Client: The target is a metal dependent phosphohydrolase from Prevotella: MINLNELREKATQIAIKVHKGQVDKGGHDYIYHPLRVEAKSNSFEEKIVALLHDTVEDGGIAAEYLLMLGFPQNIVNTVLAVSRREEEDYFDFIQRCKENPIGRVVKICDLEDNMDITRLNELTEKDIN

The starting nanobody is: QVQLVESGGGLVQPGGSLRLSCAASGFTLEDSYMTWVRQAPGKGPEWIADILLGVPVYRDDSTKGRFTISRDNAKNTLYLQMTSLKPEDTALYYCTALTGIFNPEEESRRYRGPGTQVTVSS

Backbone model:
Amino acid sequence: MINLNELREKATQIAIKVHKGQVDKGGHDYIYHPLRVEAKSNSFEEKIVALLHDTVEDGGIAAEYLLMLGFPQNIVNTVLAVSRREEEDYFDFIQRCKENPIGRVVKICDLEDNMDITRLNELTEKDIN
Amino acid sequence: QVQLVESGGGLVQPGGSLRLSCAASGFTLEDSYMTWVRQAPGKGPEWIADILLGVPVYRDDSTKGRFTISRDNAKNTLYLQMTSLKPEDTALYYCTALTGIFNPEEESRRYRGPGTQVTVSS
Repeated sequence: MINLNELREKATQIAIKVHKGQVDKGGHDYIYHPLRVEAKSNSFEEKIVALLHDTVEDGGIAAEYLLMLGFPQNIVNTVLAVSRREEEDYFDFIQRCKENPIGRVVKICDLEDNMDITRLNELTEKDIN
Repeated sequence: QVQLVESGGGLVQPGGSLRLSCAASGFTLEDSYMTWVRQAPGKGPEWIADILLGVPVYRDDSTKGRFTISRDNAKNTLYLQMTSLKPEDTALYYCTALTGIFNPEEESRRYRGPGTQVTVSS
């Protein structure tokens, strides 16, 4: 039986590696976004998906490698489900996320982090007179 | 040239301990997905454990708690510390590597060493 907490620790290190040198809109290290999304989620499966949810979309690692690295198929499928495809209508993407029980939770947490007014306010004497 | 060379096997009594080594050359072990696998005659391969970026994952319930995967990046060497050995642990033990995972300009490649025999017997 594979230990989901061991996989979560592996996912954490993958995310740190992939996002090294990336910054968010406020100039802070991008890695803190998946860490905050992971902290908002509850199950180990949700946490693993949260840690990895931008690694495929942002071009850091091919989704096929996640299977080779020992992640179960259901987790890999969920990471793919929450990764927007090129040319995909946004409504269709959101419907795909909603249809995945783990992906739905992760996408809600992701949206909450993206909308966090405290962090957005740090961006922006420039953006607001 | 990529090589993986295992060592440290041998004959050991039940209850004994061994440390297996897998010396890697031609690639950097630190950024590679490394595994220990064993195979007894007439049986399929059994994945014991993997390690990536310093994080081990144990894949075999029968050895969990008795076998420990680790690595030494300065020596470019992977280890399997085996304790409380049982006759059913008798097998050929080998390491594998998946390289090039984090470099988009490099083609990923899988390598396997020739293995080291572990025999647990009175």

Consultant: Every structure, gain, loss and unchanged result here is a computational estimate, not a measurement.

Client: Round one is Tyr33→Arg + Pro56→Asp + Ser108→Gly in the binder. Tyr33 rests against target Leu69, Pro56 grazes target Glu6, and Ser108 lies against target Tyr65 and hydrogen-bonds to it. How's predicted binding affected?

Consultant: Very negatively, and no reliable bound arrangement emerges. Arginine may suit the nonpolar leucine poorly, and aspartate may repel the glutamate, but the effects can't be separated. Only improvements carry forward, so the starting design remains the parent sequence.

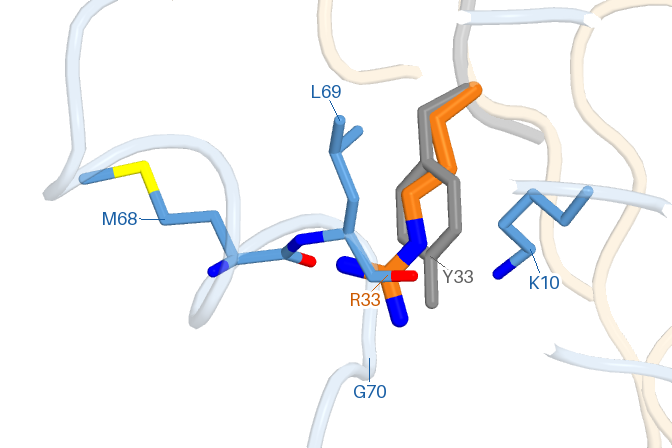
Tyr33→Arg overlaid on the parent's pose, with the old side chain gray, the new one orange, and target Lys10, Met68, Leu69 and Gly70 blue. Dashes in these pictures mark polar contacts in a single prediction; the text follows the consensus of the predictions, so the two can differ.

Client: Next is Leu53→Asp + Gly100→Asp. Leu53 lies along target Gln13, Ile14 and Lys17, while Gly100 has no lasting contact. True or false: the pair would cost some binding.

Consultant: True, a large loss is predicted, with no dependable placement. Putting a charge against nonpolar target Ile14 is a plausible cause, though losing glycine's flexibility could also matter.

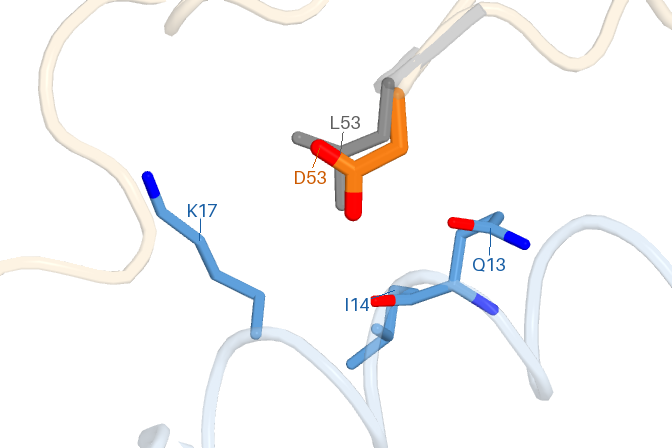
Leu53→Asp overlaid on the parent's pose beside target Gln13, Ile14 and Lys17.

Client: Take Tyr33→Val + Asp50→Met + Val55→Tyr. Tyr33 meets target Leu69, Asp50 forms a salt bridge with target Lys10, and Val55 touches target Glu9, Lys10 and Gln13. A gain or a loss for binding?

Consultant: A predicted loss, and the new contacts are uncertain. Methionine cannot keep the salt bridge, and the other swaps change side-chain size considerably, so any of them could contribute.

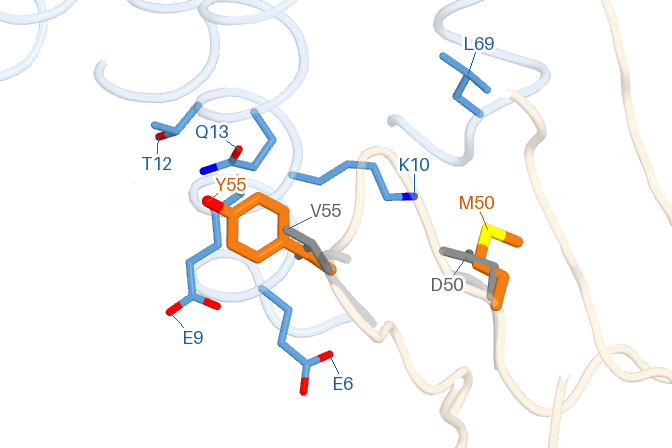
Val55→Tyr + Asp50→Met overlaid on the parent's pose near target Glu9, Lys10, Gln13 and Leu69.

Client: Tyr33→Lys + Ser108→Met replaces the partners of target Leu69 and Tyr65, respectively. How's binding affected?

Consultant: Negatively, by a wide predicted margin, and the binder finds no convincing position. Lysine probably substitutes poorly for an aromatic ring against leucine, though methionine's share is unknown.

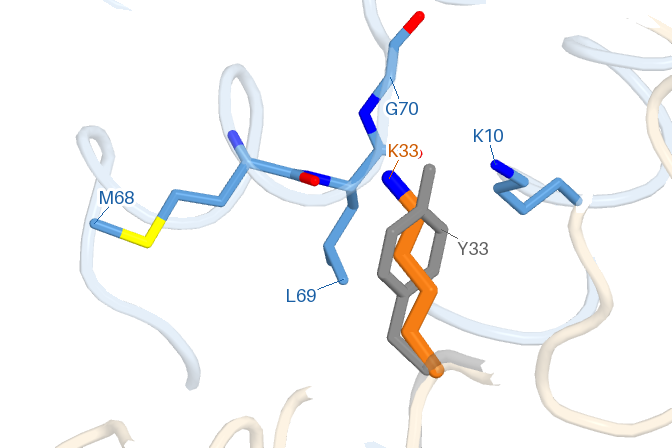
Tyr33→Lys overlaid on the parent's pose near target Lys10, Met68, Leu69 and Gly70.

Client: Asp50→Ile, on its own, changes the residue paired with target Lys10. True or false: some binding would go.

Consultant: True, predicted binding falls sharply, leaving no trustworthy pose. Isoleucine offers neither a negative charge nor a side-chain hydrogen bond to that lysine, which suggests the salt bridge is an anchor.

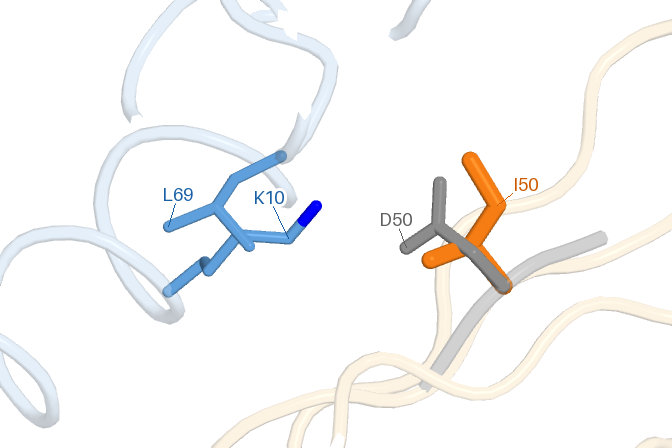
Asp50→Ile overlaid on the parent's pose beside target Lys10 and Leu69.

Client: Binder Arg110 just brushes target Met68. Would Arg110→Lys be a gain or a loss?

Consultant: A predicted gain, so it joins the parent sequence. Lysine keeps the positive charge and the same faint touch, so that contact doesn't explain the improvement.

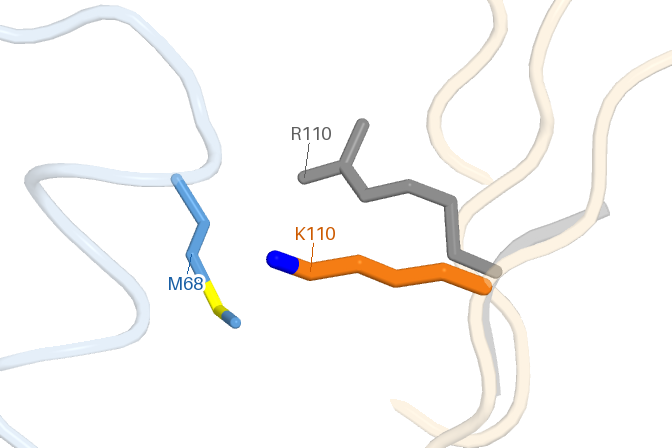
Arg110→Lys beside target Met68.

Client: Now Val55→Asp + Arg59→Val + Ser108→Phe. Val55 sits against target Glu9, Lys10 and Gln13, Arg59 skims target Ile2 and Gly70, and Ser108 hydrogen-bonds to target Tyr65. How does binding respond?

Consultant: Very negatively in the prediction, with no clear docking arrangement. Aspartate near target Glu9 may be repelled, and phenylalanine may crowd target Tyr65, but neither effect is isolated.

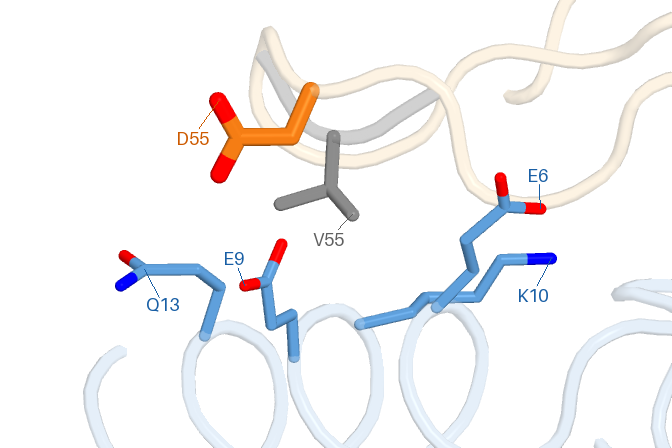
Val55→Asp overlaid on the parent's pose among target Glu6, Glu9, Lys10 and Gln13.

Client: Binder Asn103 has no consistent target contact. True or false: Asn103→Ser would cost some binding.

Consultant: False; predicted binding is retained at about the same level. Serine makes no lasting contact either, which probably explains the tolerance. The parent sequence keeps asparagine.

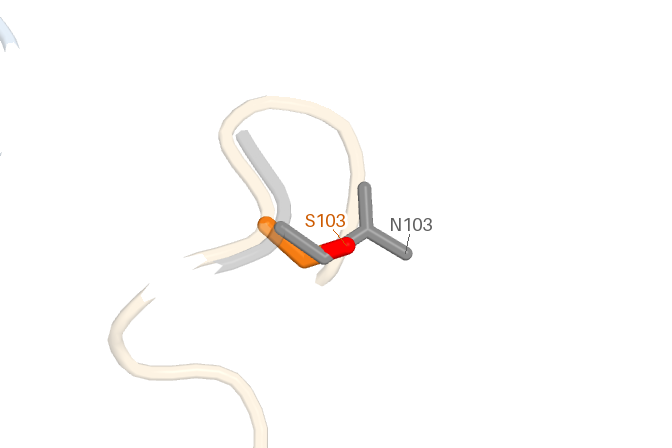
Asn103→Ser, with no target residue close enough to draw.

Client: Consider Asp31→Lys + Leu53→Ile + Tyr58→Phe. Asp31 forms a salt bridge with target Lys17, Leu53 covers target Gln13, Ile14 and Lys17, and Tyr58's backbone hydrogen-bonds to target Glu6. Gain or loss?

Consultant: A large predicted loss, without a credible pose. The charge reversal is the likeliest suspect, since it would set lysine against lysine. The other swaps are milder chemically but can't be cleared.

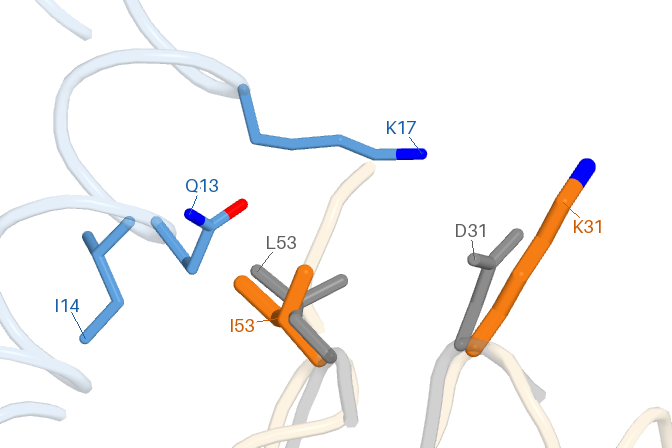
Leu53→Ile + Asp31→Lys overlaid on the parent's pose beside target Gln13, Ile14 and Lys17.

Client: In the current parent sequence, Tyr33 both touches target Leu69 and hydrogen-bonds to its backbone, while Pro56 grazes target Glu6. How's binding affected by Tyr33→Thr + Pro56→Leu?

Consultant: Negatively: the computed drop is steep and the placement unresolved. Threonine probably lacks tyrosine's reach, and removing proline may also loosen the binder's CDR2 loop.

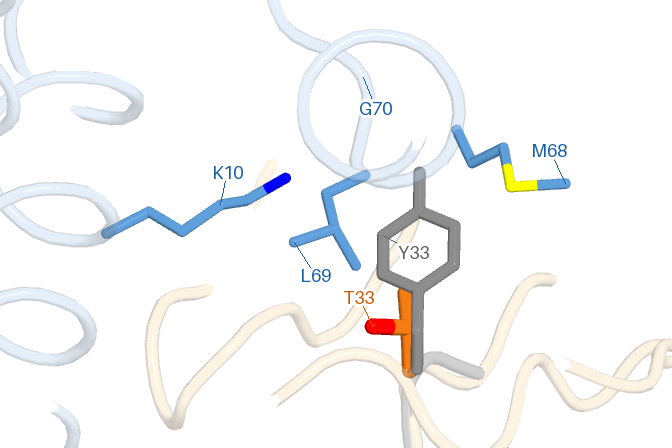
Tyr33→Thr overlaid on the parent's pose near target Lys10, Met68, Leu69 and Gly70.

Client: Tyr33→Pro changes only that partner of target Leu69. True or false: binding would suffer.

Consultant: True, predicted binding weakens. The binder adopts a different pose, with its Pro33 against target Ile108. That suggests tyrosine helps hold the original arrangement, although proline could also distort the backbone.

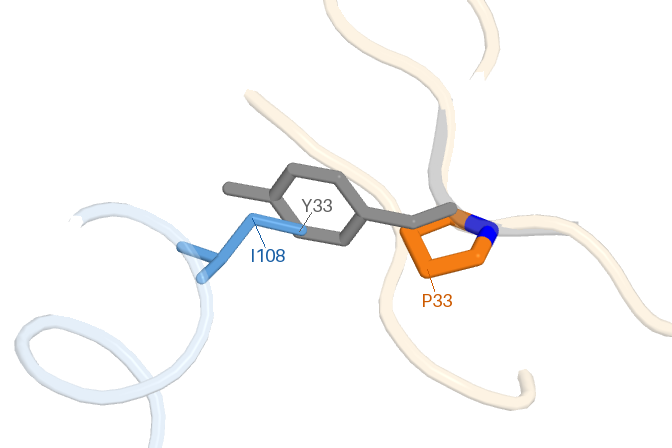
Tyr33→Pro beside target Ile108, with the old binder overlaid on the new pose.

Client: Binder Asp31 pairs with target Lys17, and binder Phe102 leans on target Lys17 and Ile61. Would Asp31→Gly + Phe102→Leu be a gain or a loss?

Consultant: A heavy predicted loss, with no well-defined complex. Target Lys17 would lose both a charge partner and an aromatic neighbor, and either could matter.

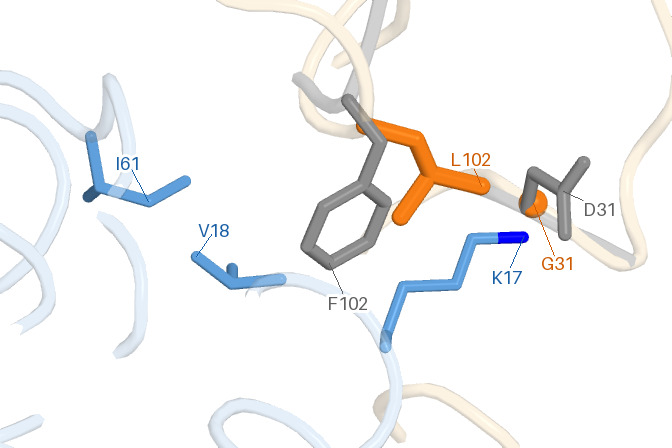
Phe102→Leu + Asp31→Gly overlaid on the parent's pose near target Lys17, Val18 and Ile61.

Client: Then Tyr33→Leu + Asp50→Asn + Tyr58→Asn. The old residues engage target Leu69, Lys10 and Glu6, respectively. What's the effect on binding?

Consultant: Strongly negative, as modelled, and no new contacts can be trusted. Asparagine resembles aspartate but lacks its charge, so this fits a need for an acid at binder position 50, although both tyrosines change too.

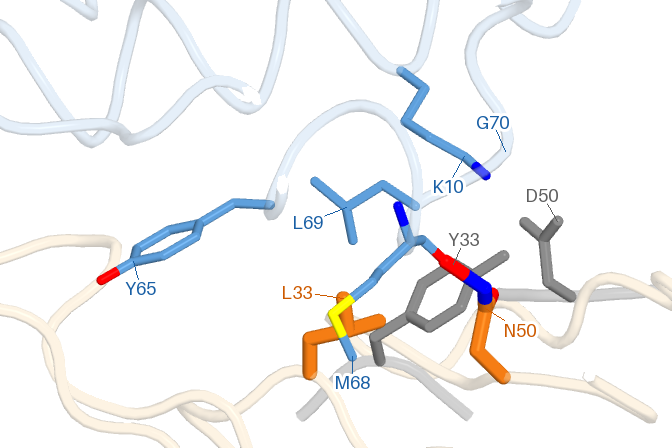
Tyr33→Leu + Asp50→Asn with target Lys10, Tyr65, Met68, Leu69 and Gly70.

Client: Next is Val57→Thr + Thr99→Pro + Ser108→Ala. Val57 nestles among target Ile2, Glu6, Leu7 and Lys10, Thr99 has no regular contact, and Ser108 hydrogen-bonds to target Tyr65. True or false: these would cost some binding.

Consultant: False; predicted binding improves, and all three enter the parent sequence. Thr57 hydrogen-bonds to target Lys10. Ala108 stays against target Tyr65, hydrogen-bonding through its own backbone. Pro99 has no regular contact but might stiffen the CDR3 loop. Elsewhere, binder Arg59 reaches target Gly70 and the backbone of target Leu69, and binder Phe102 meets target Ile14. No single swap can take the credit.

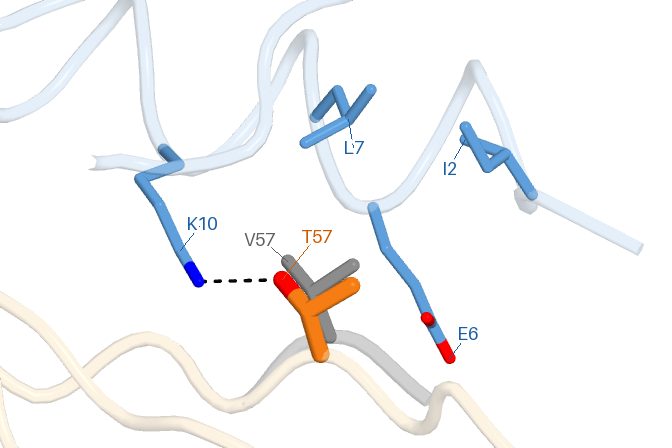
Val57→Thr among target Ile2, Glu6, Leu7 and Lys10.

Client: Binder Arg59 now hydrogen-bonds to the backbones of target Leu69 and Gly70, close to the likewise positive target Lys10. Would Arg59→Ser be a gain or a loss?

Consultant: Neither one, by prediction. Ser59 makes a backbone-to-backbone hydrogen bond with target Met1, and binder Lys64 gains a salt bridge to target Glu6. However, arginine's bonds go, as does binder Tyr33's hydrogen bond to target Leu69. Those losses may offset the new contacts and reduced repulsion. The parent sequence stands.

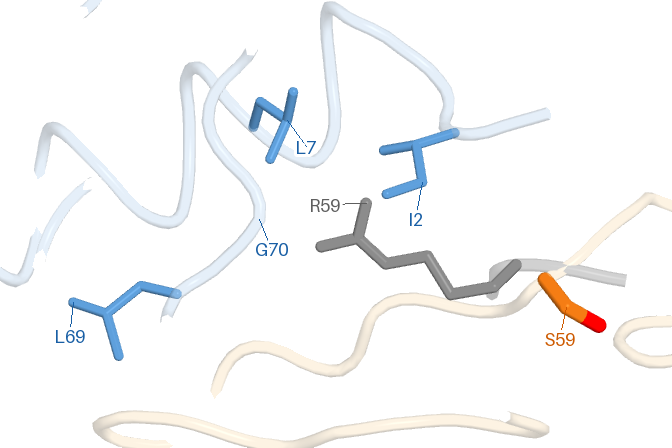
Arg59→Ser near target Ile2, Leu7, Leu69 and Gly70.

Client: Thr57→Val + Arg59→Ser combines that same arginine swap with replacing the threonine that hydrogen-bonds to target Lys10. How's binding affected?

Consultant: Positively, the prediction says, and this becomes the parent sequence. Val57 fits against target Glu6, Leu7 and Lys10, while Ser59 bonds backbone to backbone with target Ile2. In the binder's framework, Trp47 meets target Ile2 and Lys64 pairs with target Glu6. Binder Tyr33 again loses its hydrogen bond. Since Ser59 alone is neutral, valine appears preferable alongside it, perhaps because it suits nonpolar target Leu7.

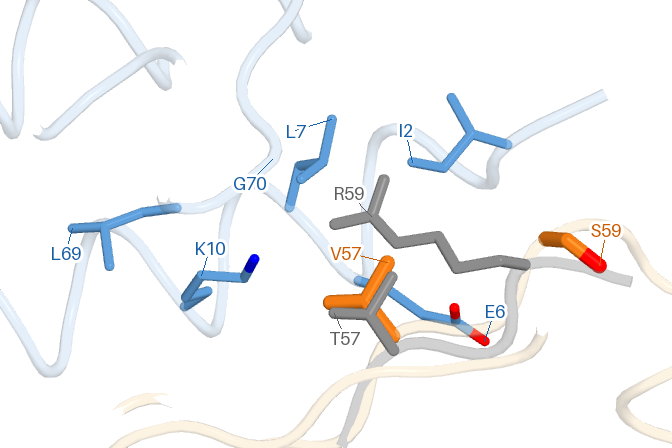
Arg59→Ser + Thr57→Val with target Ile2, Glu6, Leu7, Lys10, Leu69 and Gly70.

Client: Binder Ala108 touches target Tyr65 and makes a backbone hydrogen bond to it. True or false: Ala108→Ile would cost some binding.

Consultant: False; expected binding is about the same. Isoleucine still lies against the tyrosine, but without the hydrogen bond. Its larger nonpolar surface may compensate. Alanine stays in the parent sequence.

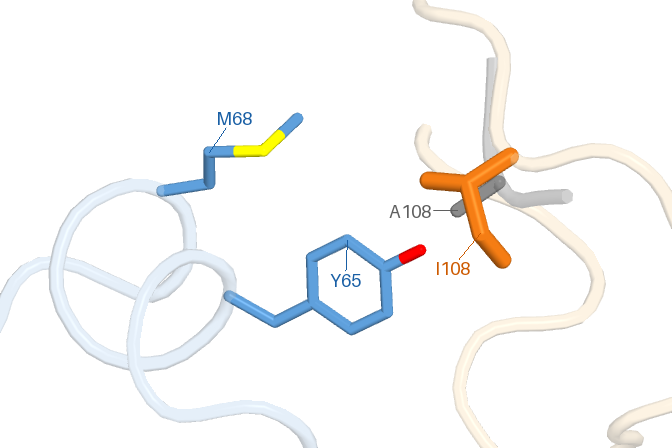
Ala108→Ile beside target Tyr65 and Met68.

Client: Take Asp31→Leu + Leu53→Tyr + Glu107→Asp. Asp31 pairs with target Lys17, Leu53 lies along target Gln13, Ile14 and Lys17, and Glu107 skims target Tyr65. Gain or loss?

Consultant: A large predicted loss, with the binder's position in doubt. Leucine cannot form the salt bridge, and tyrosine may be too bulky against that helix, but their shares are unknown. None of these swaps is kept.

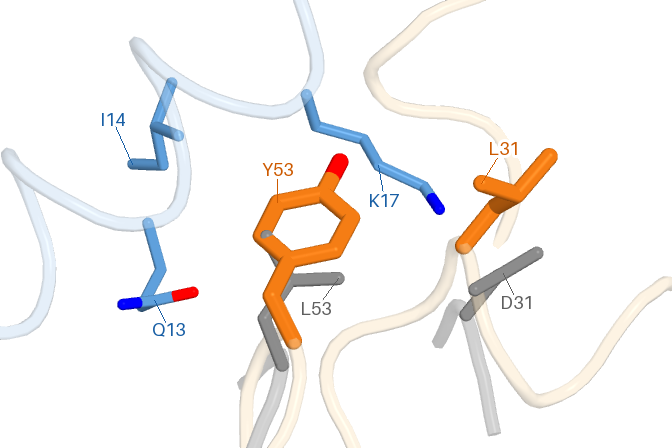
Leu53→Tyr + Asp31→Leu overlaid on the parent's pose beside target Gln13, Ile14 and Lys17.

Client: Which design comes out best overall?

Consultant: The one from round sixteen, which ranks far above the start in predicted binding. It carries Arg59→Ser + Thr99→Pro + Ser108→Ala + Arg110→Lys, with position 57 back to valine.

Its sequence is: QVQLVESGGGLVQPGGSLRLSCAASGFTLEDSYMTWVRQAPGKGPEWIADILLGVPVYSDDSTKGRFTISRDNAKNTLYLQMTSLKPEDTALYYCTALPGIFNPEEEARKYRGPGTQVTVSS

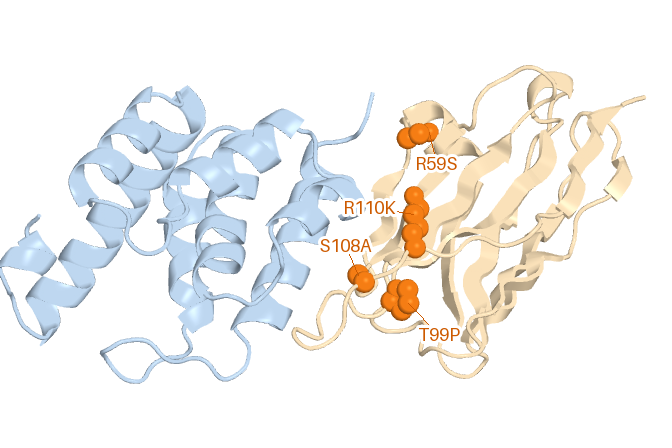
The whole final complex, with the target pale blue, the binder pale orange, and side chains that differ from the start as orange spheres.

Client: So what does this target want from a binder?

Consultant: The predictions favor acids facing the target's helical lysines: binder Asp50 for target Lys10, and binder Asp31 for target Lys17. The case for Asp50 is clearer, because Asp31 changes only alongside other residues.

Around those salt bridges, they favor medium-sized nonpolar side chains, with binder Leu52, Leu53, Val55 and Val57 lining that helix and aromatic Phe102 against target Lys17 and Val18. Binder Tyr33, Leu98 and Ile101 cover the patch formed by target Tyr65, Met68 and Leu69. Alanine and isoleucine both suit binder position 108. Binder Ser59, together with Val57, is favored near the target's N-terminus, where binder Lys64 pairs with target Glu6.

The predictions argue against removing either acid or replacing binder Tyr33, since every variant that does so fares worse. Aspartate or tyrosine at binder positions 53 and 55 also looks unfavorable, though that evidence comes only from combined swaps.